# Mutational analysis of a nanobody interface with a Streptomyces SH3 protein

The target was an SH3 domain-containing protein from Streptomyces, and the binder was a nanobody of 120 residues.

Target sequence: MRMRAKVVTTIAAGLLAAAGMSAPTAAAVGQDTRAPASGQTVTNTWVYTWTSANIRSCASTQCSINYTVPANYELSAICWAHGQWVSQNGVSHDKWVLLGSGSSWIWGGLLKGNQTGNVPNQC

Starting nanobody: QVQLQESGGGSVQAGGSLRLSCVASGSTSSIRFIDWYRQAPGKQRELVAGIIRSGGTAYGDFVKGRFTISRDNAKNTVYLQMDSLKPEDTAVYYCAADRRVTDRTYEVYWGHGTQVTVSS

Predicted complex (target, then binder):
Amino acid sequence: MRMRAKVVTTIAAGLLAAAGMSAPTAAAVGQDTRAPASGQTVTNTWVYTWTSANIRSCASTQCSINYTVPANYELSAICWAHGQWVSQNGVSHDKWVLLGSGSSWIWGGLLKGNQTGNVPNQC
Amino acid sequence: QVQLQESGGGSVQAGGSLRLSCVASGSTSSIRFIDWYRQAPGKQRELVAGIIRSGGTAYGDFVKGRFTISRDNAKNTVYLQMDSLKPEDTAVYYCAADRRVTDRTYEVYWGHGTQVTVSS
């Protein structure tokens, strides 16, 4: 499943956050429960898992798991970044992919394709 | 142009069950996915469950096997069966759908939300 939450993050930063530079943790409450606006266009790269994968809150295996997806799952990706170095299944690198929610990450070694799941842009 | 309408929300006691429905109408042939999200006051919106066109499903970590997403393509409807409900499941639940526009762009559509309230 793609985390369409990436599109939701167009509004998840809420009224109180600048465009996604840092985690805006100012205690903005209440207004975030209104339905988001429909019809927003998202530009992305589609990526696909080759195995079941944990989708994490930051680019590290120590970060909490937001959700899990099975193999052959389609995800919407924004960009890639360096994170924790991971060695698994004969693959070893530190490239992590930011999903469209803007708050979810997957290690690129779990994606079909190159080390970033063929995501071209670095964050 | 896609319209999404949630239904099935309401109040239940902890341990109870609810079944939410999300009906899509309009230009539905280009819809790739329908997901359920929730948002409690003062909290970030979070994925509850999603289902992709091939039938694969994903669940938020907090779900712990309690919810099941399913789809009826003939009715353009996605369901969320919620069992073993807890007070922390209290939130507005939204469905969202992606409509493909190009290979690298899509539009996102949201329902207006349905309230779920779980009392202890």

The site initially comprised the target's N-terminal segment, a loop around P36, and strands bearing V42, W46 and Y73. Residues were numbered sequentially along each chain, without an antibody numbering scheme. All structures and effects on binding came from computation rather than experiment. In each round, a script mutated the best design so far, termed the baseline.

## CDR3 and the adjoining target strand

The first round combined R104Y, V108N and Y109T, which were predicted to weaken binding greatly. In the baseline, binder R104 had formed backbone hydrogen bonds with target N44, and binder V108 with target G39 and Q40, while binder Y109 lay against target S38 and G39. The variant could not be placed reliably on the target. The strand-like pairing of CDR3 may have been disturbed, but no single mutation could be blamed.

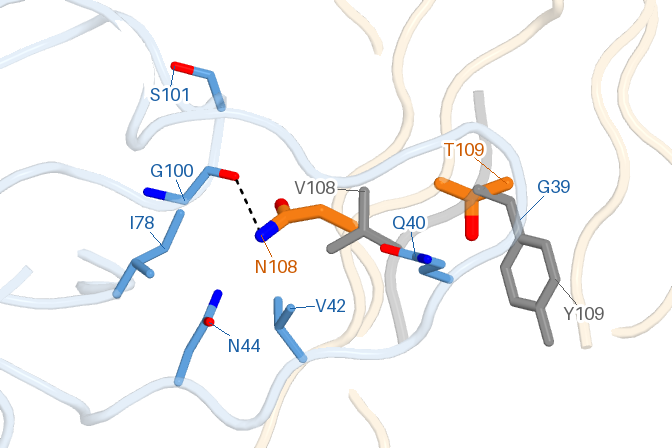
V108N and Y109T near target G39, Q40 and V42, with old side chains in gray, new ones in orange and target residues in blue. Here and below, any dashes link polar atoms that lie close in one sampled model; some don't hold up in repeat predictions, and the text doesn't count them.

Y106Q, E107L and V108P rendered the modelled binding far weaker than the baseline's, with no dependable pose. Binder Y106 had paired with the backbone of target V42 and packed against neighbors including W46, whereas binder E107 only grazed the strand. Proline lacks an amide hydrogen, so V108P could have interrupted the pairing with target G39 and Q40.

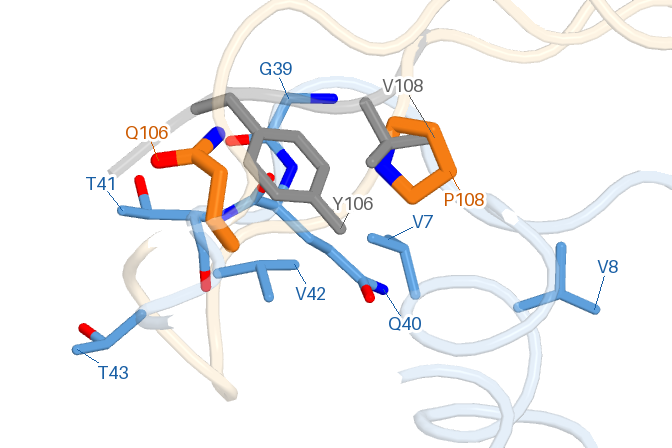
Y106Q and V108P, overlaid on the earlier pose, near target G39, Q40, T41 and V42.

Were S54T, D98Y and Y106P adopted, the target would be expected to be held much more weakly. Binder S54 in CDR2 had made no persistent contact, but binder D98 had formed salt bridges with target R2 and R4. The variant's orientation was unresolved, leaving two plausible causes: the lost charge, and a proline where the binder's backbone met target V42.

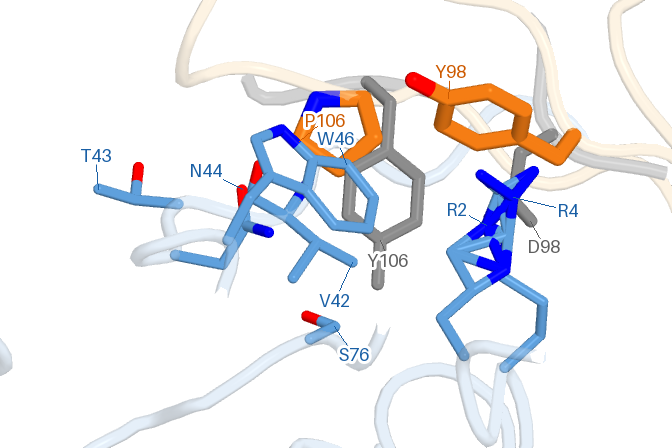
Y106P and D98Y, overlaid on the earlier pose, near target R2, R4, V42 and W46.

The next round joined D98Y and Y106P with V108G, and the expectation was again much weaker binding. No trustworthy complex emerged. Glycine may have loosened the stretch paired with target G39 and Q40, although the mutations shared with the preceding round could have sufficed.

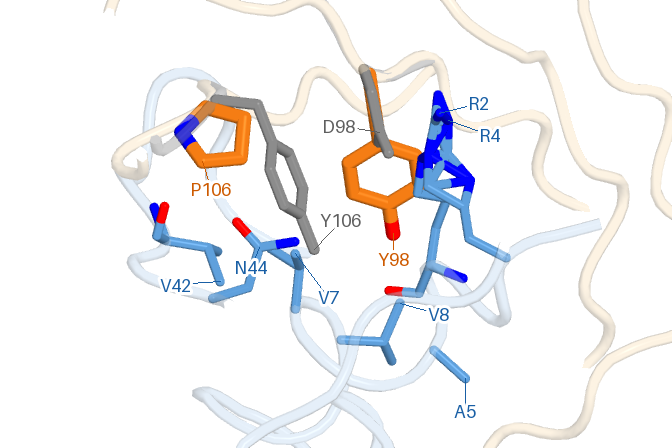
Y106P and D98Y, overlaid on the earlier pose, near target R2, R4, V42 and N44.

D98Y alone made predicted binding far stronger, and this variant became the baseline. The salt bridges to target R2 and R4 disappeared, and the tyrosine found no lasting partner, so its own contacts did not explain the gain. Elsewhere, binder R32 lost its unfavorable proximity to target R2 and packed against target E74, binder A58 met target V69, and binder Y59 paired with the backbone of target T68.

The benefit may have come from this redistribution away from the target's N-terminus. In retrospect, Y106P was the likelier common liability in the preceding two rounds.

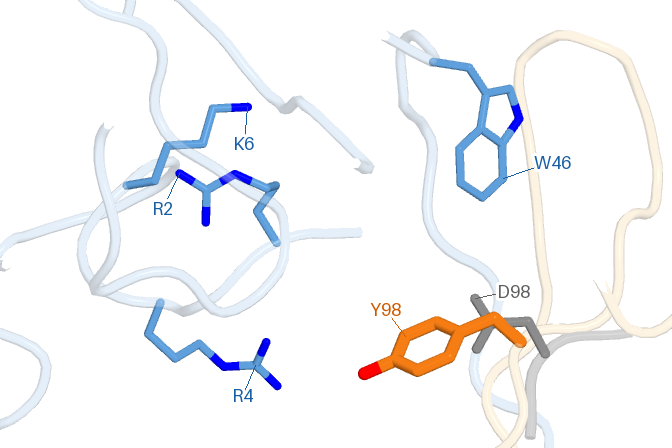
D98Y with target R2, R4, K6 and W46.

With D103F, Y106L and E107P in place, the target was predicted to be held far more loosely. Binder D103 and E107 had made only glancing contact, while binder Y106 had packed against target V42, N44, W46 and S76. The variant lacked a reliable pose. A proline within the paired segment was a possible cause, though its effect was not isolated.

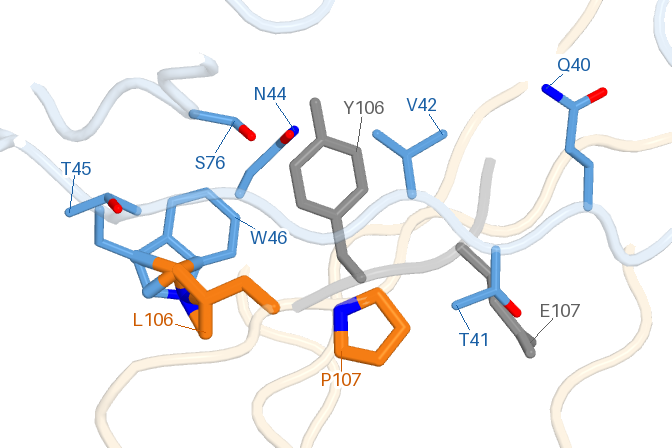
Y106L and E107P with target T41, V42, N44, W46 and S76.

## CDR2 and the surface around target Y73

I52T was expected to weaken binding sharply. Both isoleucine and threonine packed against target Y73, but binder A58 lost its contact with target V69. The smaller, more polar threonine probably covered the aromatic ring less well, although these modest contact changes only partly accounted for so large an effect.

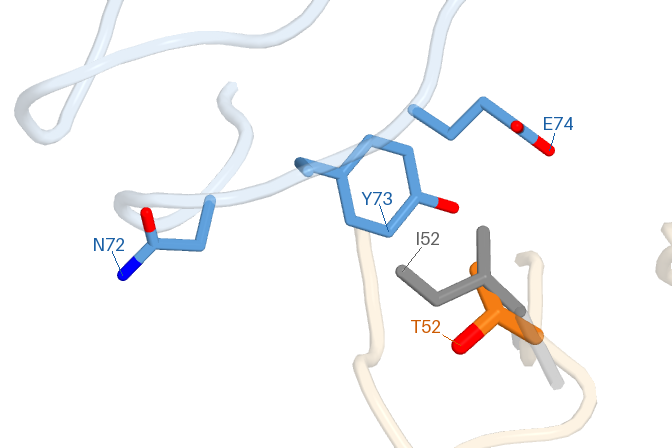
I52T with target N72, Y73 and E74.

G56F, A58M and R104Q together left the nanobody a much poorer predicted binder, with no well-defined placement. Binder G56 had skimmed target Y73, binder A58 had fitted against target V69 and Y73, and binder R104 had bonded to the backbone of target N44. Either crowding in CDR2 or the loss of the CDR3 arginine could have been responsible.

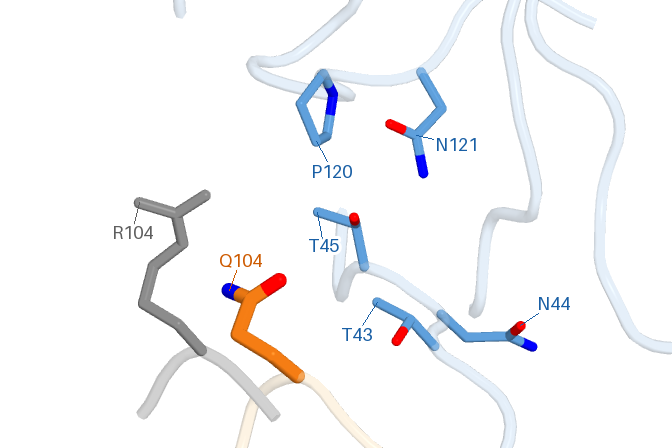
R104Q with target T43, N44, T45 and P120.

Were G56S adopted, the target would be held about equally tightly, according to the prediction, so the baseline was retained. Serine packed against target Y73, which glycine had scarcely reached, but binder Y59 lost its backbone bond to target T68. These changes may have offset each other.

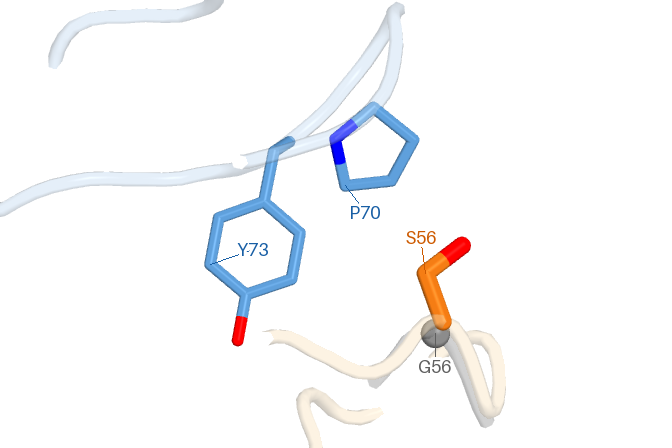
G56S with target P70 and Y73, the old binder overlaid on the new pose.

For R32L, I52L and R104Y, the prediction was a severe loss of binding. Leucine could not preserve the salt bridge from binder R32 to target E74. The other mutations altered the branching of the side chain against target Y73 and replaced the arginine bonded to target N44. Without a credible pose, these contributions could not be examined.

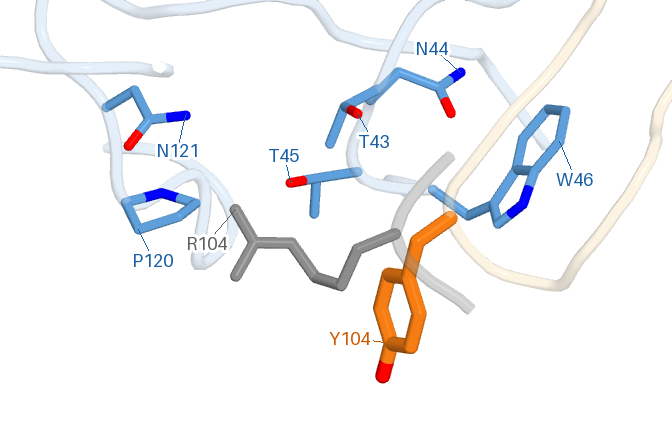
R104Y with target N44, W46 and P120.

## The loops around target T41 and W46

Y106A left modelled binding about equal to the baseline's and was not carried forward. Alanine lost the tyrosine's packing against target V42 and S76 and its hydrogen bond to S76, yet kept the backbone bond to V42 and contact with N44 and W46. Binder F33 gained target L75 and S76, and binder G50 bonded to target Y73, while binder R45, Y59 and D61 lost contacts. The ring thus appeared dispensable where backbone pairing survived.

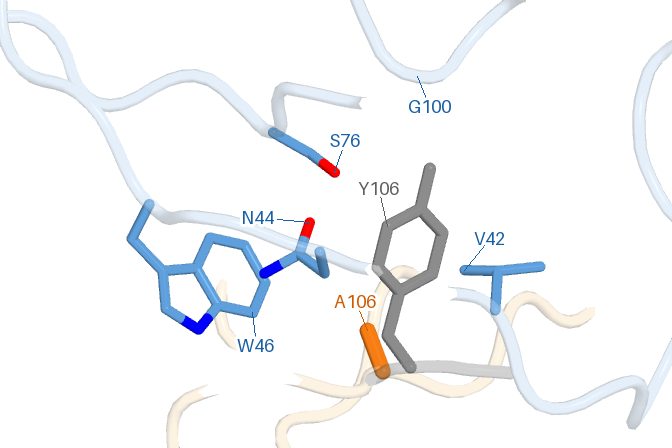
Y106A with target V42, N44, W46 and S76.

With G56S, R100K and T105M introduced together, the target was expected to be held more tightly, and all three entered the baseline. Binder S56 again packed against target Y73, while neither residue at binder position 100 made sustained contact. Threonine had touched target T41, V42 and T43; methionine packed only against T41 but gained a backbone hydrogen bond to N44.

Binder Y94 and E107 also gained packing against target P36 and T41, respectively, although binder Y59 lost its bond to target T68. Because G56S alone had been neutral, the gain probably required at least one of the CDR3 mutations.

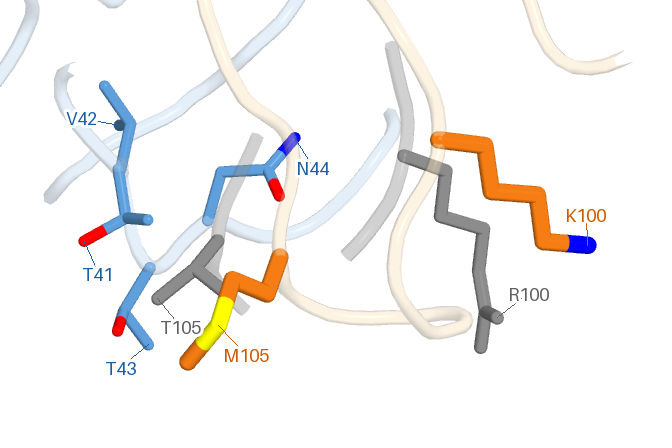
T105M and R100K with target T41, V42, T43 and N44.

F33I, Y106A and E107T were predicted to strengthen binding and were all carried forward. The pose shifted. In CDR1, I33 kept the contact with target W46 and added L75. Binder A106 gave up target S76 but added a backbone bond to target N44, while binder T107 hydrogen-bonded to target T41 and packed against G39.

Binder Y98 now reached target W46 and S76, and binder G50 bonded to target Y73, though binder Y109 left target S38. Smaller side chains may collectively have allowed a closer fit around target W46.

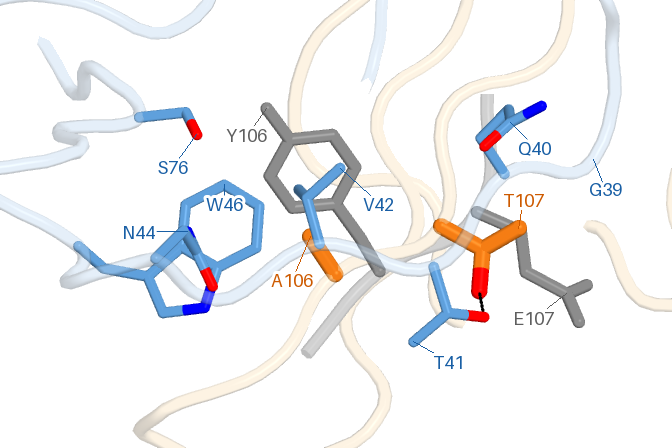
Y106A and E107T with target G39, T41, N44 and W46.

## The margins of CDR2 and CDR3

I51F, T102S and Y109D rendered computed binding far weaker than the baseline's. Binder position 51 lost its marginal contact with target Y73, and position 102 still only brushed target W46. Aspartate did not reproduce the packing of binder Y109 against target G39, where the absence of a side chain can favor a flat ring. Contacts from binder R45, G50 and A58 also vanished, suggesting a wider disturbance despite new packing between binder Y37 and target S101.

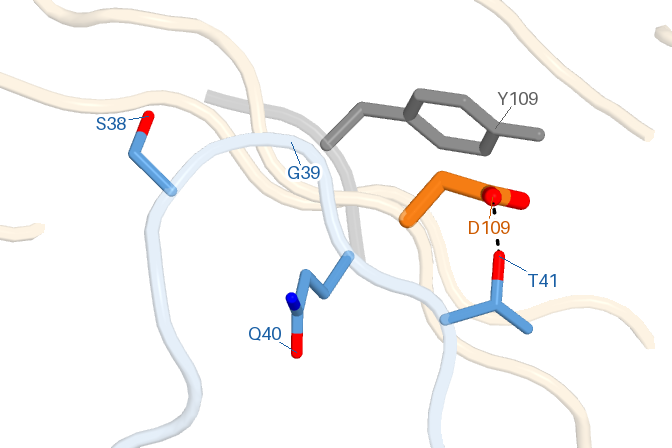
Y109D with target S38, G39, Q40 and T41.

Were S56W adopted, the predicted hold on the target would be weaker, so serine remained. Tryptophan retained the contact with target Y73 and added P70, while binder Y37 met target S101. These additions did not explain the decline, although the bulky ring may have been costly to accommodate.

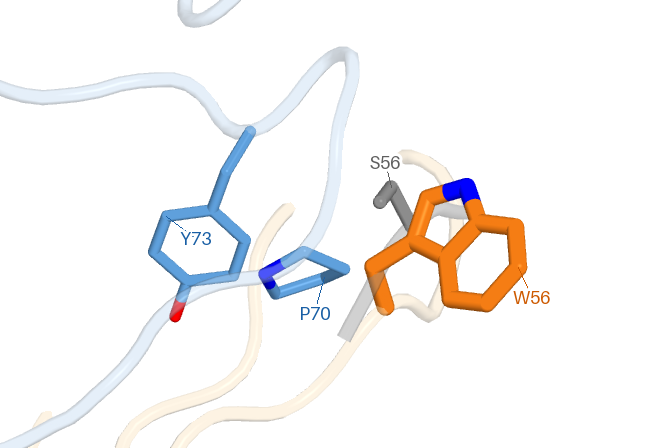
S56W with target P70 and Y73.

## The interface as a whole

The best design arose in the thirteenth round and carried F33I, G56S, D98Y, R100K, T105M, Y106A and E107T. It was modelled with confidence and predicted to bind far better than the starting nanobody.

Final sequence: QVQLQESGGGSVQAGGSLRLSCVASGSTSSIRIIDWYRQAPGKQRELVAGIIRSGSTAYGDFVKGRFTISRDNAKNTVYLQMDSLKPEDTAVYYCAAYRKVTDRMATVYWGHGTQVTVSS

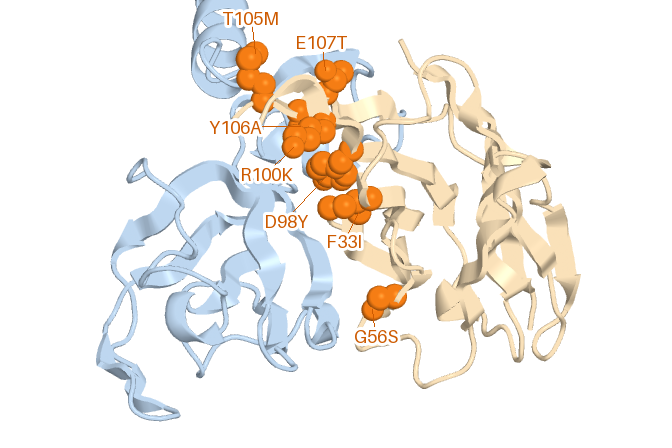
The final complex, with the target in pale blue, the binder in pale orange and side chains differing from the start as orange spheres.

The predictions favored a CDR3 whose backbone, at positions 104, 106 and 108, paired with the target strand from G39 to N44. Alanine sufficed at binder position 106, T107 offered a short hydrogen-bonding side chain, and Y109 covered target G39. Target W46 was surrounded by binder R32, aliphatic I33, aromatic Y98, K100 and A106, with R32 also supplying a positive partner for target E74. Target Y73 was best served by hydrophobic I52 and small residues at binder positions 56 and 58. The framework aromatics Y94 and W110 engaged the target loop from T33 to S38.

The predictions argued against aspartate at binder position 98, threonine at 52 and tryptophan at 56. They also disfavored proline at binder positions 106 to 108 and replacement of R104, V108 or Y109, although that evidence came only from combined mutations.